Designing a minibinder against the endodeoxyribonuclease RuvC

The target was the crossover junction endodeoxyribonuclease RuvC from a Gammaproteobacteria bacterium.

Target sequence: MHNVGRLCIVTVVLGIDPGSRSTGYGIVDYSISHLKYVSSGAIQTTGSDFFLRLKDIYEGIDLVLSEITADECAVEGVFVAENPNTALKLGQARGAALAAVLAHNLPVYEHATRRVKKTVVGTGSATKDQVGYMVKQTLQIEGKLSVDAADALAVAICHARSFPLRDNSFNPSGATRDFLRR

Starting minibinder, 68 residues: MTRRERLLEKLEKTYREMMEVLEEMEEVIRRGGGDSEAEEELEALMHEFNRLSNRFQIYANILIGEEQ

A model of the two together, with the target as the first chain:
Amino acid sequence: MHNVGRLCIVTVVLGIDPGSRSTGYGIVDYSISHLKYVSSGAIQTTGSDFFLRLKDIYEGIDLVLSEITADECAVEGVFVAENPNTALKLGQARGAALAAVLAHNLPVYEHATRRVKKTVVGTGSATKDQVGYMVKQTLQIEGKLSVDAADALAVAICHARSFPLRDNSFNPSGATRDFLRR
Amino acid sequence: MTRRERLLEKLEKTYREMMEVLEEMEEVIRRGGGDSEAEEELEALMHEFNRLSNRFQIYANILIGEEQ
């Protein structure tokens, strides 16, 4: 079925904030001229069985992508923490989430943490409270927003605001990092 | 059927499944088993409840987002 509205199609991006106990997701649609909230939440894991917790993350992200047609995925870049066990668990949680994304054939884009904070709040050293506040203001969200959902939405907002960088006619100064092209 | 109606059906079905898991948990507790078999069964039911809760919340969050 052909639809005249195809010329107005926006890009839908899924932002992910991985965590072994709670993984945030946030979805916005965007174009050069708008940014709109679609959905967000957190996938909770429970119990001592680490593999079942990874399965919970995968299944949660897979369900989101089965119900919402997304075009792209955005995640924060990862720095090695001083605590190797924390870094390992975060990497495994991140892997589970991204496996679901790649199973849906979505490109994945990384954004540095400092850039996410700078884009959303205006400073690379923003606190989580500042990030949460600015996410709610930017997307006009009323009601409660979990920290993990807010962090995931912040990544999605950062990605959406990088859109002019991927339009060669309007953004000569930089490019969004294309994870899959590396 | 509309996308909203489909999501509401999935939400209701998930809720019913959560109630069934709670009934199974109540039955395990009512049998009065304090042994490791009863504890393993209860742990598995609690994990299933968490899985269903995640699904319920995802459907609910999509519906809430569509109303905004």

The site combined a helical face of the target, running from Leu52 to Glu67, with strand residues Tyr25 and Tyr37 to Gln44. Target loop residues Thr45 to Ser48 and Ile68 completed it. The binder met this surface mainly through its second helix, while Arg3 and Lys10 of its first helix reached target Glu67.

All structures and outcomes described here were computed, and no affinity was measured. Each candidate was made from the best design so far, called the incumbent, and compared with it.

1. The candidate N54Y/R55E/I62V was predicted to bind far worse than the starting design, which remained the incumbent. On the binder's second helix, Asn54 had rested against target Ile43 and hydrogen-bonded to the backbone of target Gln44. Arg55 had touched target Leu63, and Ile62 had covered target Glu67 and Ile68. The candidate could not be placed reliably on the target, so its contacts were unknown and no single substitution could be blamed.

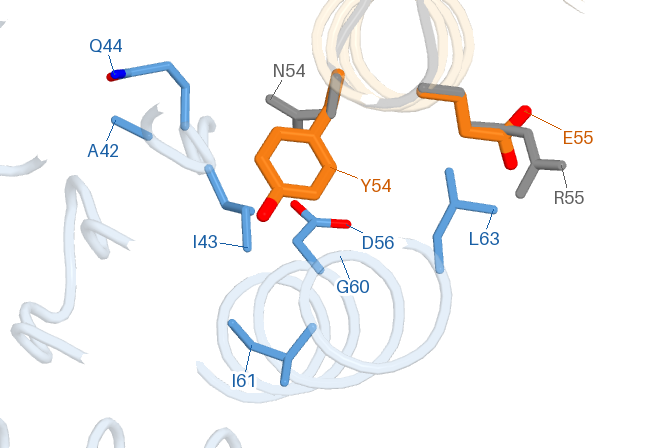
N54Y and R55E laid onto the incumbent's pose near target Ile43, Gln44 and Leu63, with old side chains in gray, new ones in orange and target residues in blue. Each close-up shows one of several predicted models, with close polar atoms joined by dashes; some don't hold up in repeat predictions, and the text doesn't count them.

2. With N50Q, predicted binding was stronger. Binder Asn50, in the second helix, had hydrogen-bonded to the backbone of target Gln44 and touched target Thr46. Glutamine instead lay against Gln44 and hydrogen-bonded to the backbone and side chain of Thr46, although binder His47 lost its packing against target Leu52. The extra methylene probably gave the amide a better reach toward the target loop. This candidate became the incumbent.

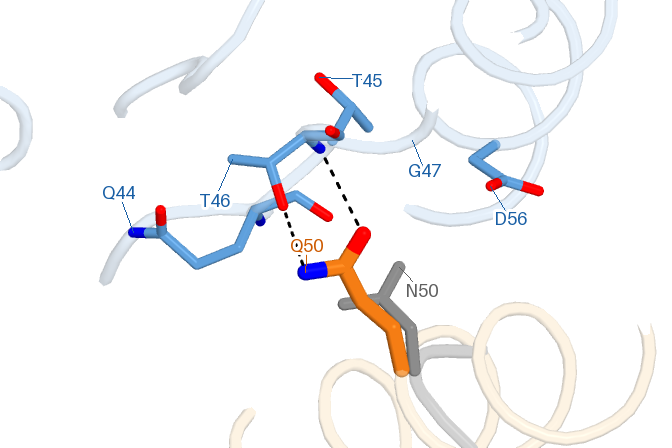
N50Q beside target Gln44, Thr45 and Thr46.

3. The combination D35S/M46Q/R55I was predicted to be helpful and was carried forward. Binder positions 35, in the loop, and 46, in the second helix, had no lasting target contact before or after. Ile55 met target Leu63 as arginine had, and a compact hydrophobic group may suit that leucine better than a long charged one, but the substitution was not tested alone. Elsewhere, binder His47 regained target Leu52, while binder Gln50 lost its hydrogen bonds to target Thr46.

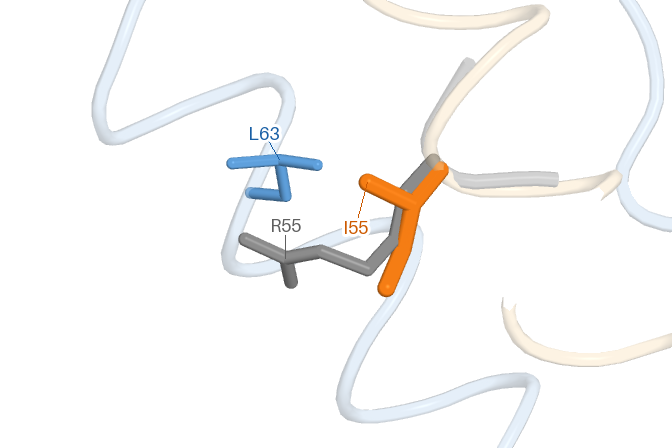
R55I beside target Leu63.

4. For Y59T/I62F/G65I, predicted binding was greatly reduced, and the incumbent stood. Near the end of the binder's second helix, Thr59 gave up the contacts that tyrosine had made with target Leu63 and Glu67. Phe62 kept target Glu67 and Ile68 and added Val64, while Ile65 pressed against target Val38, which glycine had only grazed. Binder Glu43 gained a hydrogen bond to the backbone of target Ser48. However, binder Asn61 lost its backbone hydrogen bond to target Ser39 and its packing against target Ser40, and binder Asn54 no longer leaned on target Gln44. The added bulk may have unseated the helix, though the three effects could not be separated.

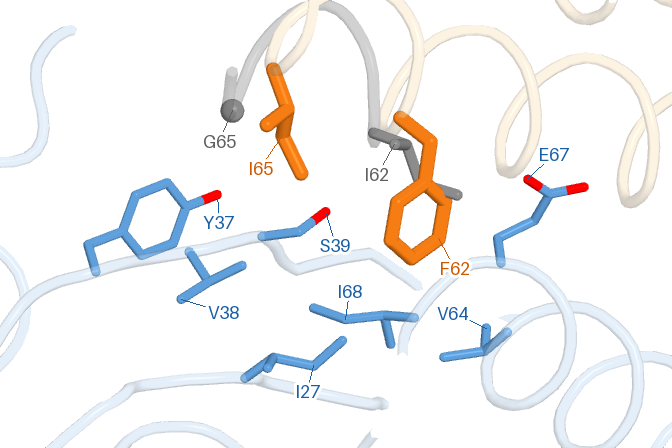
I62F and G65I among target Val38, Ser39, Val64, Glu67 and Ile68.

5. The candidate H47R/I62T/G65F was predicted to bind much worse and was set aside. Binder Arg47 stayed against target Leu52 and replaced histidine's hydrogen bond to target Asp56 with a salt bridge. The smaller, more polar Thr62 scarcely reached target Glu67 and Ile68, and Phe65 lay on target Val38. Binder Asn54 and Asn61 suffered the same losses as in candidate 4, although Glu43 gained the backbone of target Ser48 and Gln50 gained target Thr46. Lost hydrophobic contact at position 62 and crowding at position 65 were both plausible causes.

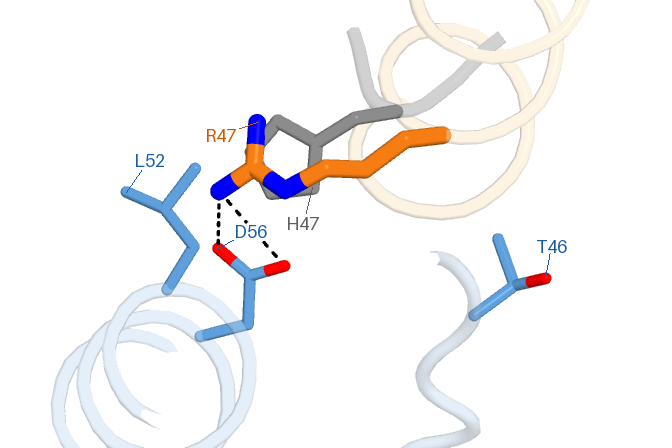
H47R with target Thr46, Leu52 and Asp56.

6. Together, R3K/H47N/N61T were predicted to be very harmful, and none was kept. Binder Arg3 had hydrogen-bonded to the backbone of target Glu67, and His47 had engaged target Leu52 and Asp56. Binder Asn61 had formed hydrogen bonds with target Tyr25, Ser39 and Ser40. Each replacement altered the reach or geometry of a polar group, but no dependable model of the complex emerged to show which mattered.

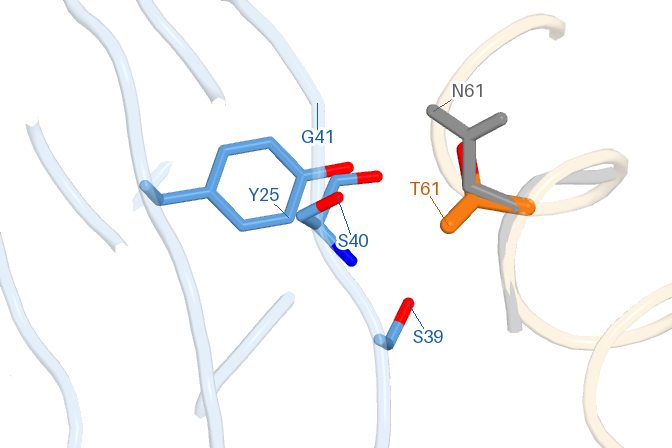
N61T superimposed on the incumbent's pose, near target Tyr25, Ser39 and Ser40.

7. With G65L alone, predicted binding was much weaker, so glycine stayed. Binder Gly65 had only brushed target Tyr37 and Val38. Leucine made firm contact with Val38, but binder Asn61 again lost its backbone hydrogen bond to target Ser39 and its packing against target Ser40. The same losses had accompanied isoleucine and phenylalanine at position 65, suggesting that a bulky side chain there held the helix away from the target strand.

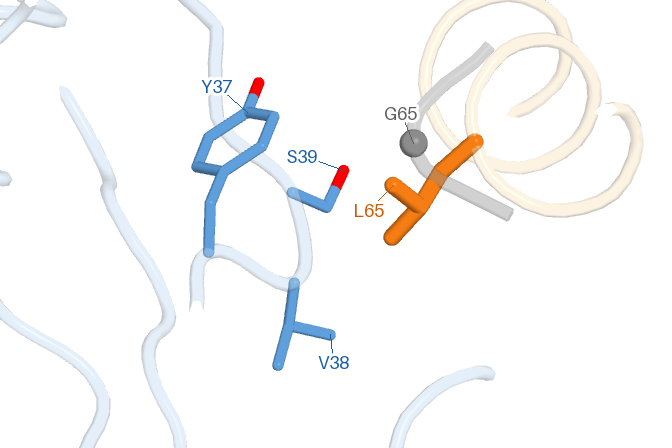
G65L next to target Tyr37, Val38 and Ser39.

8. The substitution E43D left predicted binding essentially unchanged. Glutamate and aspartate at this position in the binder's second helix both hydrogen-bonded to target Ser48, so the loop apparently accepted a carboxylate at either length. With no advantage to be had, the incumbent kept Glu43.

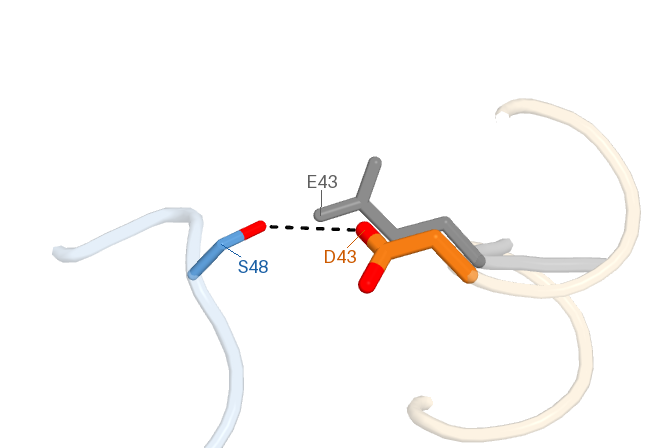
E43D beside target Ser48.

9. The F56Y candidate was predicted to bind better and became the incumbent. Neither ring at this second-helix position made a persistent target contact. Elsewhere, binder Glu43 gained a hydrogen bond to the backbone of target Ser48, Gln50 settled against target Thr46, and Asn61 lost its hydrogen bond to target Tyr25. The added hydroxyl may have acted indirectly, but the contacts did not reveal how.

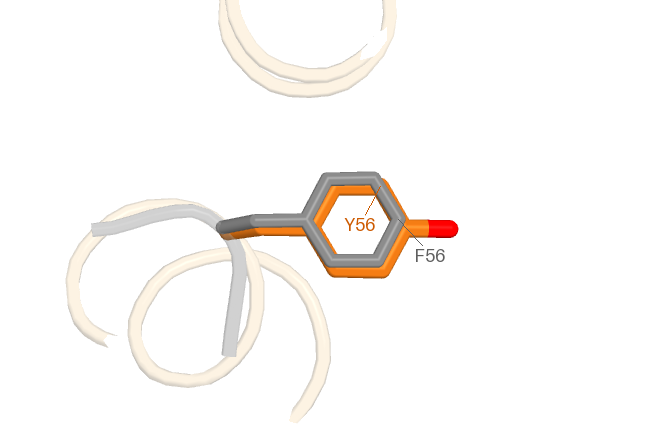
F56Y, with no target residue near enough to draw.

10. The set L11R/E24Q/E39K was predicted to be harmless, but brought no gain and was not retained. Binder positions 11 and 24 lay in the first helix and position 39 in the second, and none engaged the target before or after. This probably explained why the shift toward positive charge mattered little.

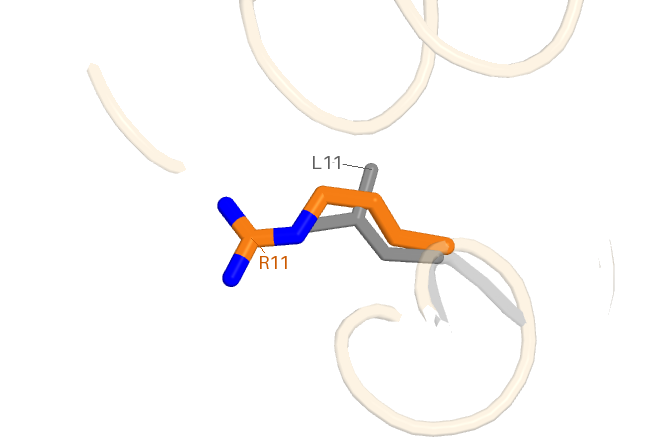
L11R on the binder, with no target residue in drawing range.

11. Predicted binding was about the same with E12D, and the incumbent stood. The substitution shortened an acidic side chain in the binder's first helix while preserving its charge, and neither form held a contact with the target.

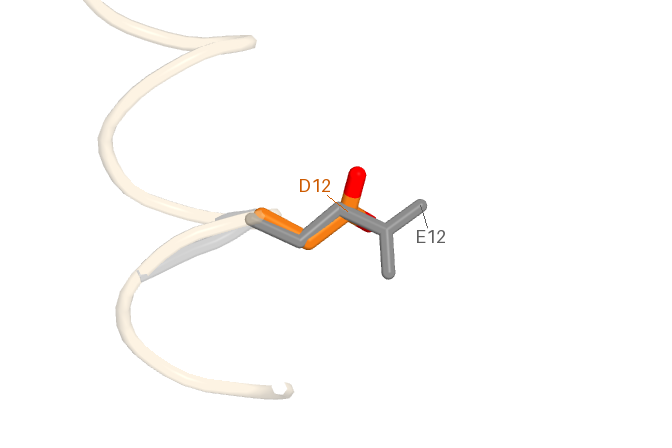
E12D, with no target residue close enough to appear.

12. The substitution N61M was predicted to be strongly harmful and was rejected. Binder Met61 kept the backbone hydrogen bond to target Ser39, which needed no particular side-chain group, but lost asparagine's bond to the backbone of target Ser40. Methionine has no amide, so it probably left a polar group on the target strand without a suitable partner.

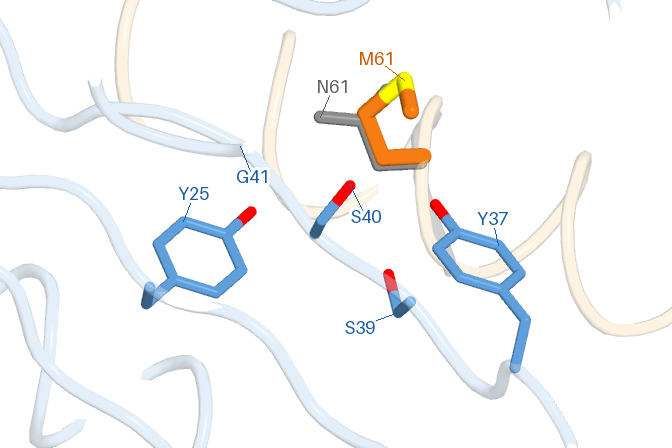
N61M with target Tyr25, Ser39, Ser40 and Gly41.

13. With I58A, predicted binding was sharply reduced, and isoleucine was retained. Binder Ile58 had reached from the second helix into a patch formed by target Tyr25, Gly60, Leu63 and Val64. Alanine made only glancing contact there, presumably leaving a hydrophobic hollow unfilled. Farther along the helix, binder Glu43 lost its bond to the backbone of target Ser48, and Gln50 lost target Thr46.

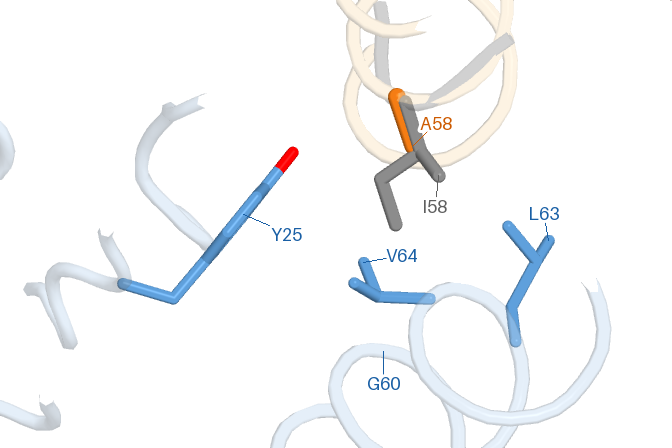
I58A facing target Tyr25, Gly60, Leu63 and Val64.

14. The candidate E17Q/E24Q/F49Y was predicted to bind about as well as the incumbent and did not replace it. It neutralized two acids in the binder's first helix and added a hydroxyl in the second. None of these residues, old or new, had a stable target contact.

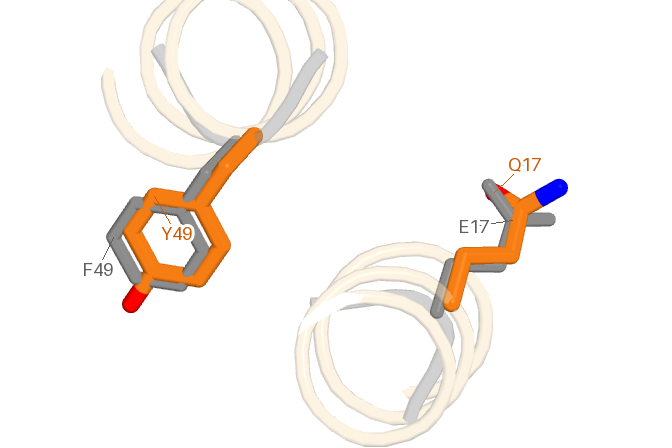
E17Q and F49Y, with no target residue near enough to show.

15. The substitution S36P was predicted to be harmless, though it was not adopted. Neither residue held on to the target. Proline often disrupts helices, but position 36 lay at the start of the binder's second helix, where its lack of a backbone amide hydrogen probably cost little.

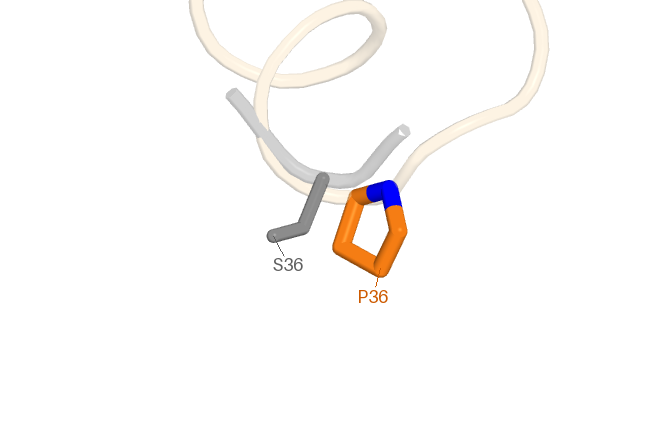
S36P on the binder, with the target too distant to draw.

16. After M25I, predicted binding was effectively unchanged, and methionine stayed. One hydrophobic residue replaced another in the binder's first helix, and neither took a regular part in the interface.

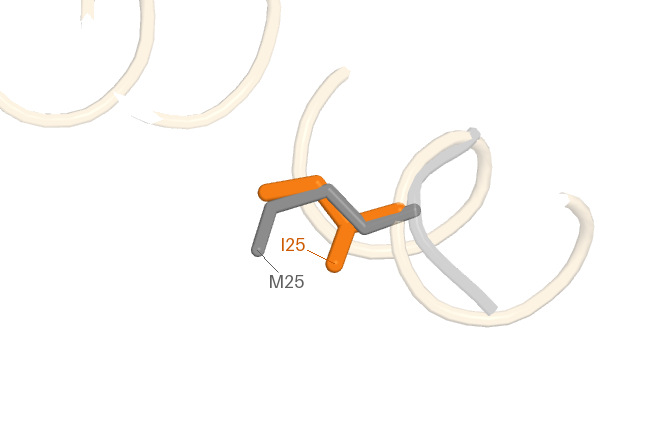
M25I, with no target residue within drawing distance.

17. For N61L, predicted binding was far weaker, and the incumbent was kept. Binder Asn61 had hydrogen-bonded to target Ser39 and Ser40, whereas the leucine candidate had no trustworthy placement. Leucine resembles asparagine in size but is nonpolar. Taken with N61M, this suggested that the position depended on the amide's hydrogen bonding.

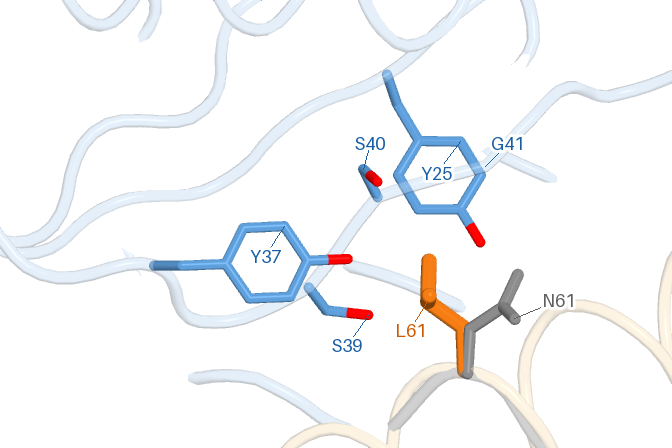
N61L overlaid on the incumbent's pose, near target Tyr25, Ser39 and Ser40.

The best design overall was candidate 9, which carried D35S/M46Q/N50Q/R55I/F56Y. It was predicted to bind far better than the starting design, and its interface was modelled with confidence.

Final sequence: MTRRERLLEKLEKTYREMMEVLEEMEEVIRRGGGSSEAEEELEALQHEFQRLSNIYQIYANILIGEEQ

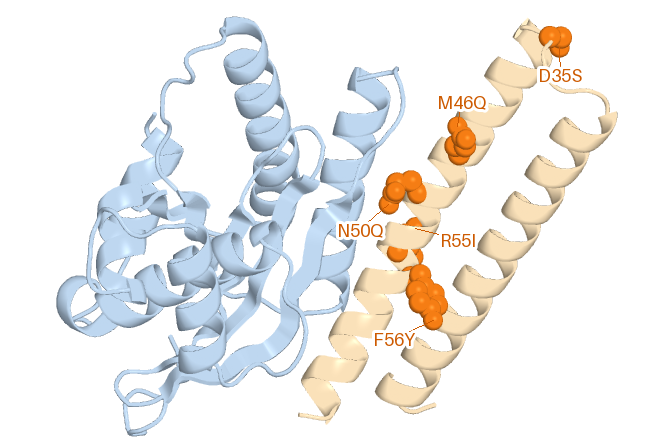
The whole final complex, with the target in pale blue, the binder in pale orange and side chains that differ from the start as orange spheres.

The predictions favored a binder helix with a hydrophobic patch flanked by polar contacts. Ile58, set against target Tyr25, Gly60, Leu63 and Val64, was the clearest case for a substantial nonpolar side chain. Binder Ile55, Tyr59 and Ile62 extended that patch over target Leu63, Glu67 and Ile68, although they were only varied in combinations. Amides were favored along the target strand and loop: Asn61 at target Ser39 and Ser40, Gln50 at target Gln44 and Thr46, and, less certainly, Asn54 at target Ile43 and Gln44. Around the edge, binder His47 met target Leu52 and Asp56, either acid at position 43 served target Ser48, and Arg3 and Arg6 formed salt bridges with target Glu67. Tyrosine was preferred to phenylalanine at binder position 56 for reasons that remained unclear, while most changes outside the interface made little difference.

The predictions argued against trimming binder Ile58 to alanine, replacing Asn61 with a hydrophobic residue, or putting a bulky side chain in place of Gly65.